Q: The target is an adenylate cyclase from Bacteroidota, possibly a single domain of it.

Target sequence: MNILPSQTARELKKYGTAKTRRYELVTILFSDFVNFTQAAEKLSPENLVKCIDEYFRAFDEIIIKNKIEKIKTIGDAYMAAGGVPVANTTNPVDVINAGLEILEHVKKQNNPLFNLRIGVHSGPVVAGIVGIKKFAYDIWGDAVNIASRMESSGESGRLNISGYTYELVKDHFTCFFRGKIKAKNKGIIDMYFVDEEKSIDI

Starting minibinder sequence: MSFREQFSELMQELAEITDEMGATELEMEIKISGNYMAINLPMEIETDGETTYREVYVQVPIEEFGDDLELAALGAMRKLIEKLRQ

Co-folded model of the target and the binder:
């Protein structure tokens, strides 16, 4: 349930404020289940929701552990970000760590109906509260669109990141170039798959 | 579309416009001021190594939206975006 119109209306009228700010460096994660339509055809609506909720609860724990913030869920899509609401410089690494842990969790469940794809990008966003009650936090900007494109251009079981995120994390993770996409406001963007944290040993 | 979806679309547009303007910091505030829905948008804008301050203010009468605060908020957002594009 996204909104309580009459309650929201009363709160905005009474308190009169909702604040939104720009953040220069935020790292955004999108995940989506590949073949969600097939899972919806095979499961009752009740069992589908129960399965998704179980995954999302596990994801909630993983992102908290890695000090990043849940932004929202959109059907079977999960969205999180590092560097909001408190700015920091660790968020590119934090989000990659969270993404790899999420993929490992899904892999361990070994359920062929629920395969996950993750996309990550880092850039500036505008972020704040939607509505008068300060109940929903959201983020906006070209970086959000690019992160979504990294997810949709990715592959099942893989963590796909933009070249910009790659440049921020390349000393911490083994990454493999996998192609390019054209982005509306950024021209051509490189994409990399992230496999795992770099070992100190060879 | 829901209020949340419409608001997010306008916020996405705002984020894109302010990026094009060179905004490095901003803080948008939406509030009710008497019978008006108001938005204040102070910004720091960096152009050619210079930082300048700009503040944009808009308001709309809530009654023009049937006393619907969400419709008034969307109206104020559209007016803000229109003013930024000038």
């Amino acid at each position: 349930m996204n909104i309580l119109p009459s309650q929201t209306a009363r709160e905005l009228k009474k308190y009169g404020t909702a604040k939104t700010r720009r953040y220069e460096l935020v790292t955004i994660l999108f995940s989506d289940f590949v073949n969600f339509t097939q899972a919806a055809e095979k499961l009752s609506p009740e069992n589908l929701v129960k399965c998704i909720d179980e995954y999302f609860r596990a994801f909630d724990e993983i992102i908290i552990k890695n000090k990043i913030e849940k932004i929202k869920t959109i059907g079977d899509a999960y969205m999180a970000a590092g560097g909001v609401p408190v700015a920091n410089t660790t968020n590119p690494v934090d989000v990659i760590n969270a993404g790899l842990e999420i993929l490992e969790h899904v892999k361990k469940q070994n359920n062929p109906l629920f395969n996950l794809r993750i996309g990550v990008h880092s850039g500036p966003v505008v972020a704040g509260i939607v509505g008068i009650k300060k109940f929903a936090y959201d983020i906006w900007g070209d970086a959000v669109n690019i992160a979504s494109r990294m997810e949709s251009s990715g592959e099942s079981g893989r963590l796909n990141i933009s070249g910009y995120t790659y440049e921020l994390v390349k000393d911490h993770f083994t990454c493999f170039f996998r192609g390019k996409i054209k982005a509306k406001n950024k021209g051509i963007i490189d994409m990399y798959f992230v496999d795992e944290e770099k070992s100190i040993d060879i | 579309m829901s209020f949340r979806e419409q608001f997010s679309e306008l916020m996405q547009e705002l984020a894109e416009i302010t990026d094009e303007m060179g905004a490095t910091e901003l803080e948008m505030e939406i509030k009710i001021s008497g019978n008006y829905m108001a938005i204040n948008l102070p910004m720091e804008i960096e152009t050619d190594g210079e930082t300048t301050y700009r503040e944009v203010y808009v308001q709309v009468p809530i009654e023009e939206f049937g006393d619907d605060l969400e419709l008034a908020a969307l109206g104020a957002m559209r007016k803000l975006i229109e003013k930024l594009r000038q």

A: Every structure and binding outcome here is predicted rather than measured.

Q: Does the binder's M11A variant lose affinity for the target?

A: Yes, predicted affinity falls sharply, so the starting design remains the current lead. M11, on the binder's first helix, rests against target W140. With alanine there is no reliably modelled complex, which suggests that the longer side chain helps seat the helix.

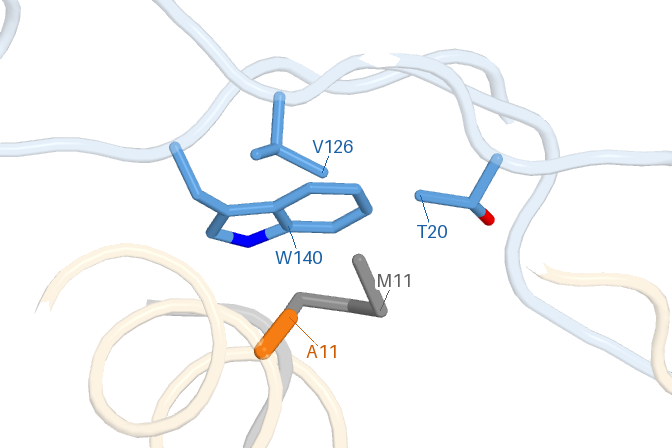
M11A is shown near target T20, V126 and W140, with the old side chain gray, the new one orange and target residues blue. Here and below, any dashes link polar atoms that lie close in one sampled model; only those that persist from model to model count as bonds in the text.

Q: If we swap in M11L, does the binder hold onto the target any differently?

A: Yes, its predicted hold is far weaker, and M11 stays. Again, the binder cannot be placed with confidence. Leucine is hydrophobic too, but branched, so the surface at target W140 may need methionine's slender, flexible shape.

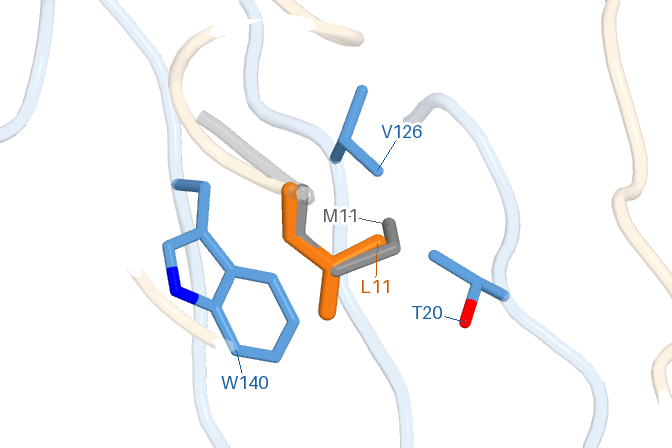
M11L is shown with target T20, V126 and W140.

Q: Relative to the current lead, is the Q12G variant a tighter or a looser binder?

A: Much looser in the prediction, so it is dropped. Q12, on the first helix, lies against target G141 and hydrogen-bonds to its backbone. The variant has no dependable bound arrangement. Glycine removes the bonding side chain and may also destabilize the helix.

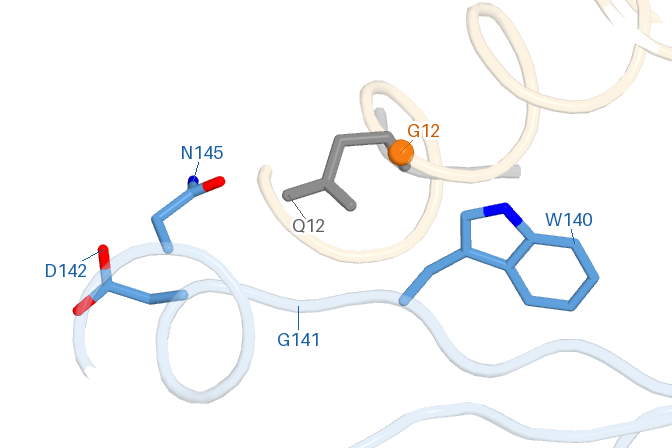
Q12G is shown with target W140, G141, D142 and N145.

Q: Assuming the E55K variant were built, would it beat the current lead at binding?

A: Most likely, yes, and it becomes the current lead. The swap reverses a charge on the binder's third strand, where neither residue touches the target consistently. Elsewhere, binder E70 gains contact with target K133. An indirect electrostatic effect is possible, but the contacts do not settle the cause.

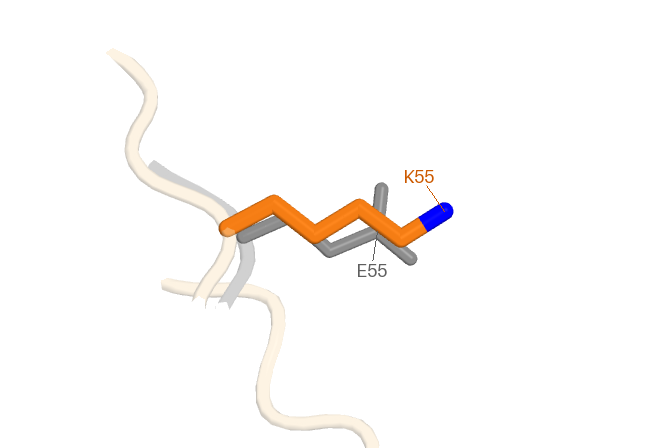
E55K is shown with no target residue close enough to draw.

Q: Does the L26Y variant lose affinity?

A: Yes, it is predicted to, so L26 stays. On the binder's first strand, leucine fits against target R21, R22 and V126 and pairs its backbone with that of R22. Tyrosine keeps all of this except the R21 contact, while binder M11 gains contact with target T20. The broad ring may fit this spot less well.

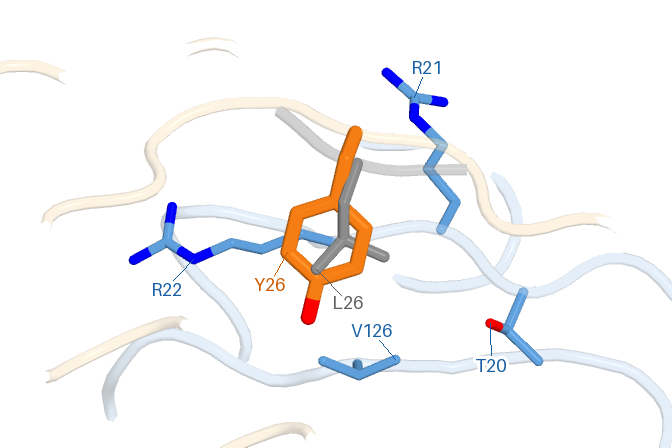
L26Y is shown with target T20, R21, R22 and V126.

Q: With A23V swapped in, does the binder hold on any differently?

A: Yes, it is expected to hold on better, and A23V joins E55K in the current lead. This loop position hydrogen-bonds to target R22 through its backbone with either side chain, so the contacts leave the gain unexplained.

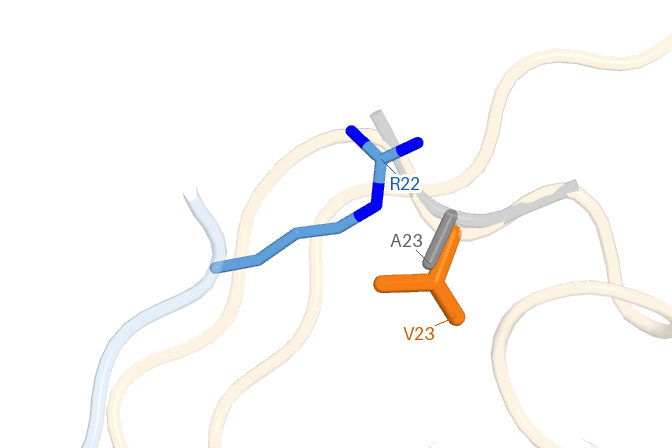
A23V is shown beside target R22.

Q: Is the I30R variant tighter or looser than the current lead?

A: Far looser, by prediction, and it is discarded. In the current lead, I30 on the first strand only grazes target T17, yet with arginine no convincing complex emerges. A long, charged side chain may be hard to accommodate here, though so light a contact says little about why.

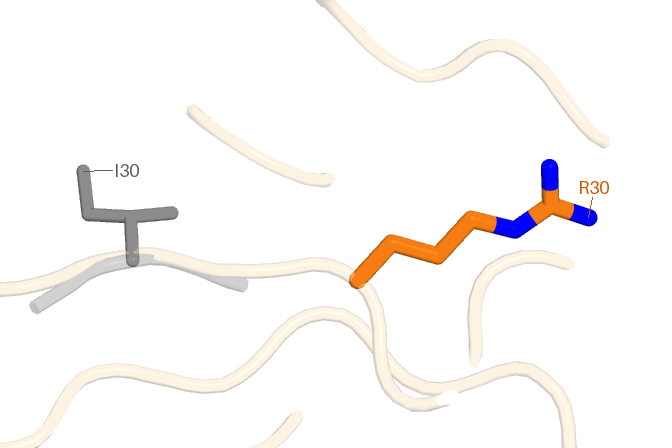
I30R is shown laid onto the earlier design's pose, with no target residue close enough to draw.

Q: If the M11I variant were built, would it outdo the current lead?

A: Probably not; it is predicted to fall far short, so methionine stays. Isoleucine still meets target W140, and binder S8 gains packing and a hydrogen bond there. However, binder A15 loses its W140 contact, and binder E16 comes near the similarly negative target D142. The branched side chain may shift how the helix sits.

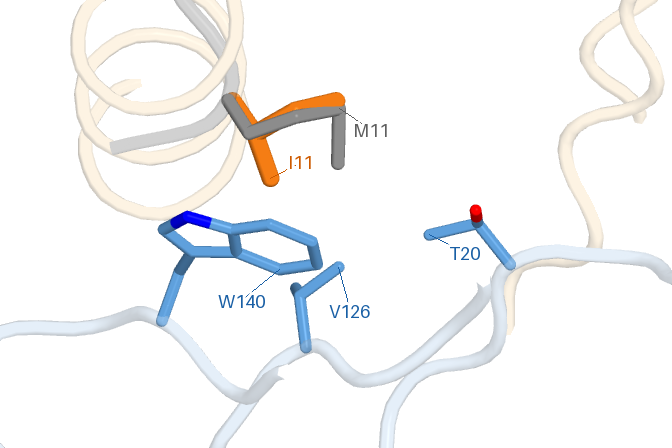
M11I is shown with target T20, V126 and W140.

Q: Does a variant combining R4Y and L26Y lose affinity?

A: Yes, the computed loss is large, and neither swap is kept. On the first helix, Y4 retains R4's contact with target V130, touches target N2, and hydrogen-bonds to N2 and D138. Binder S8 also gains contact with target W140, while Y26 again gives up target R21. L26Y is unfavorable alone in an earlier lead, but R4Y's share is not isolated. Extra hydrogen bonds evidently do not guarantee a better design.

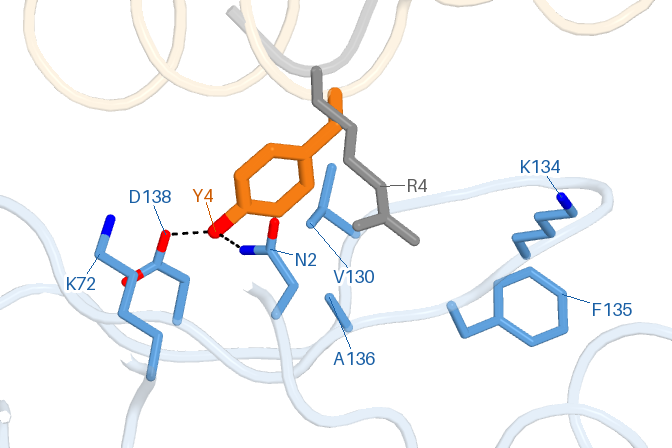
R4Y is shown with target residues including N2, V130 and D138.

Q: If we swap in A15I, does the binder's hold change?

A: Yes, the modelled hold weakens greatly, so A15 stays. This small first-helix residue tucks against target V126 and W140. Isoleucine also reaches G141, and the helix gains other contacts, including a salt bridge from binder R4 to target D138. But target R22 loses its hydrogen bond with binder V23 and its packing with binder L26. The added bulk may pry the neighboring loop and strand away.

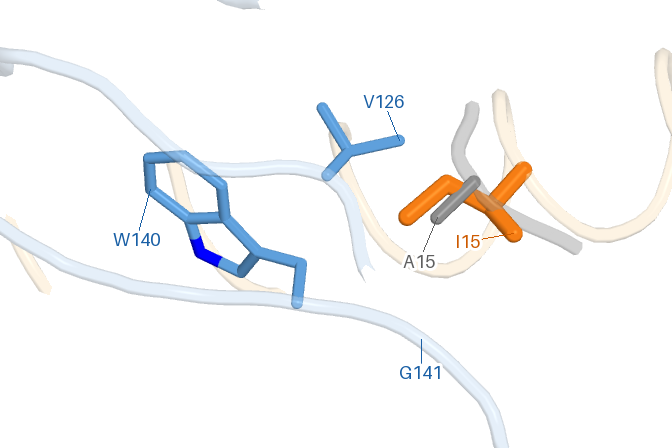
A15I is shown with target V126, W140 and G141.

Q: Is M11A tighter or looser when made in the current lead, with E55K and A23V present?

A: Much looser, as predicted for the starting design, and it is dropped. This time a complex is modelled, with alanine still touching target W140. Binder S8 gains a hydrogen bond to W140, but binder E27 loses its salt bridge to target R21. Since alanine, leucine and isoleucine all fare badly, methionine's combination of reach and flexibility probably matters.

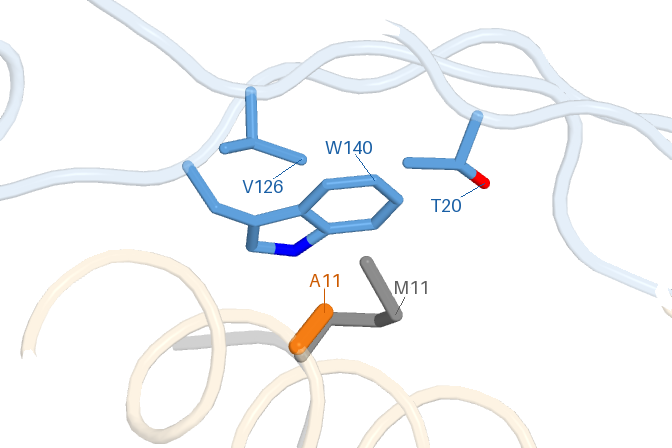
M11A is shown with target T20, V126 and W140.

Q: Assuming a variant with F7Y and K83R were built, would it beat the current lead?

A: Most likely, yes, and both swaps carry forward. On the first helix, F7 lies against target V130 and W140, whereas Y7, with its added hydroxyl, lies against V130 and G131. Binder S8 gains a hydrogen bond to target W140. Position 83, on the second helix, has no lasting target contact with either residue. The visible changes are around Y7, but neither swap can be credited alone.

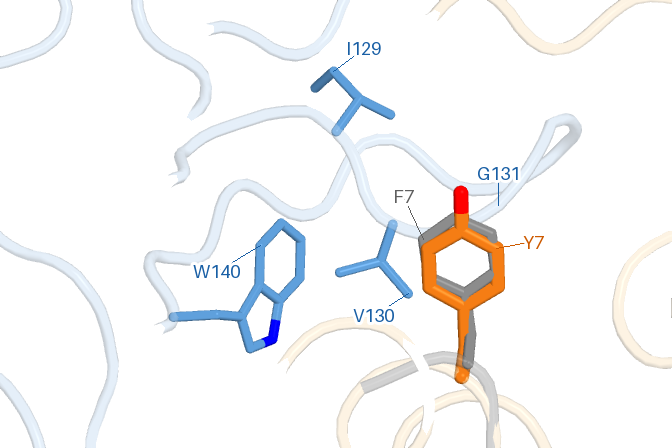
F7Y is shown with target I129, V130, G131 and W140.

Q: Does the T24I variant lose affinity?

A: No, predicted affinity is about the same, and the current lead keeps T24. This first-strand position hydrogen-bonds to target R22 through its backbone, which may explain why either side chain serves. New contacts from binder I32 to target L12 and from binder L69 to target T8 bring no clear advantage.

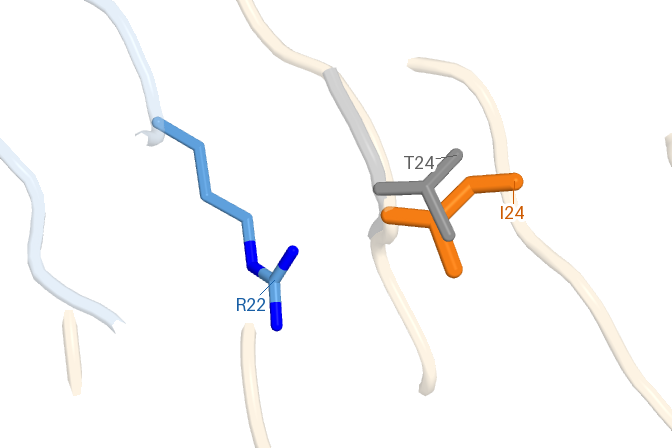
T24I is shown beside target R22.

Q: Does swapping in M28L change how the binder holds on?

A: Yes, it is predicted to hold less well, so M28 stays. Both residues sit against target T20 and bond to it backbone to backbone from the first strand. Leucine's branching may fit less snugly, but the unchanged contacts do not explain the loss.

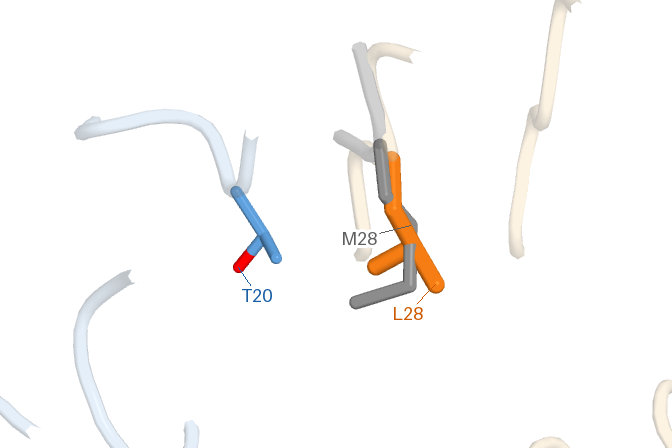
M28L is shown beside target T20.

Q: Relative to the current lead, is the E29D variant tighter or looser?

A: Tighter in the prediction, and it becomes the current lead. E29, on the first strand, only brushes target K19, while D29 settles against it and forms a salt bridge. Binder I30 gains backbone hydrogen bonding to target T17, and binder I32 meets target A9. Contacts from binder E27 to target K19 and from binder M37 to target I132 disappear. The shorter acid may place its charge better and let the strand lie closer.

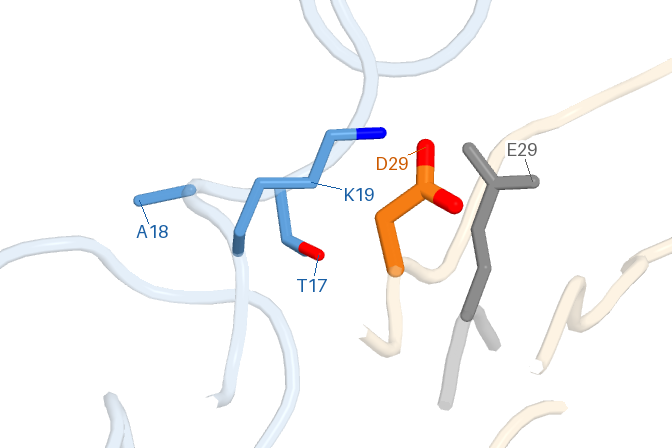
E29D is shown with target T17, A18 and K19.

Q: Would a variant with Q12T and I30N, if built, bind better than the current lead?

A: Probably not; it is expected to fall short, and neither swap is kept. On the helix, T12 loses glutamine's hydrogen bond to target G141 and only skims W140, G141 and N145. On the strand, N30 loses isoleucine's backbone bonding to target T17 and packing against I132. Other contacts rearrange, with binder A15 leaving target W140. Threonine may be too short and asparagine too polar, but their effects cannot be separated.

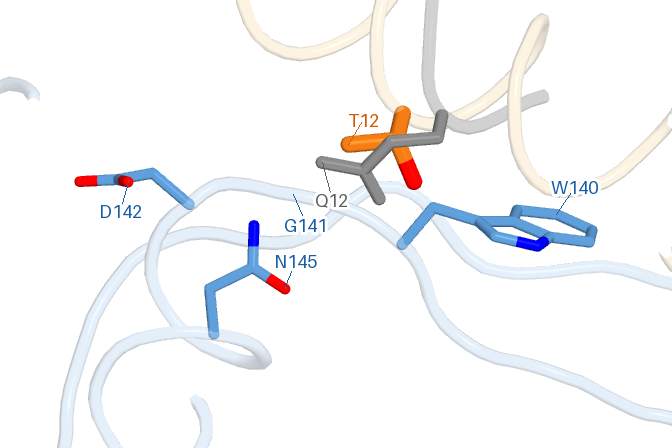
Q12T is shown with target W140, G141, D142 and N145.

Q: Which design is best overall?

A: The one carrying F7Y, A23V, E29D, E55K and K83R. It is predicted to bind far better than the start, with a confidently modelled interface.

Final sequence: MSFREQYSELMQELAEITDEMGVTELEMDIKISGNYMAINLPMEIETDGETTYRKVYVQVPIEEFGDDLELAALGAMRKLIERLRQ

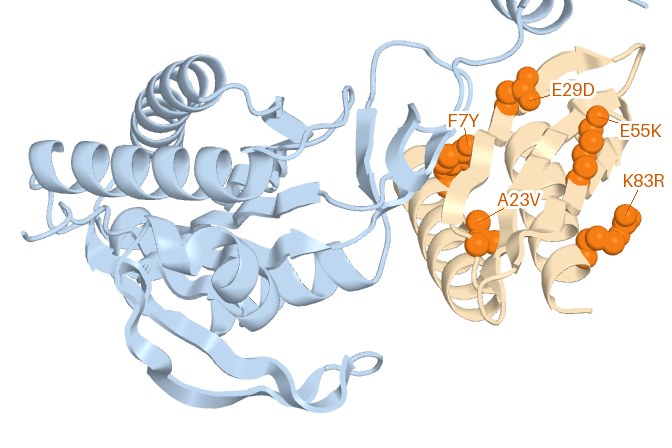
The final complex is shown with the target pale blue, the binder pale orange and side chains that differ from the start as orange spheres.

Q: What does this target want from a binder?

A: The predictions favor a helix covering target V126, V130 and W140. On that helix, they favor flexible methionine at 11, glutamine at 12 to reach the backbone of target G141, and small alanine at 15. An aromatic residue at binder position 7 meets target V130, with tyrosine favored in combination with K83R.

They also favor a strand pairing with the target's backbone at T17, T20 and R22, carrying hydrophobic L26, M28 and I30. Acidic binder residues match the target's positive charges: D19 with target R22, E27 with target R21, and the short D29 with target K19. Binder V23 and K55 help for unclear reasons, and position 24 accepts threonine or isoleucine.

The predictions argue against shortening or branching M11, glycine at 12, added bulk at 15 or 26, leucine at 28 and arginine at 30. New contacts appear most useful when both the helix and the strand stay seated.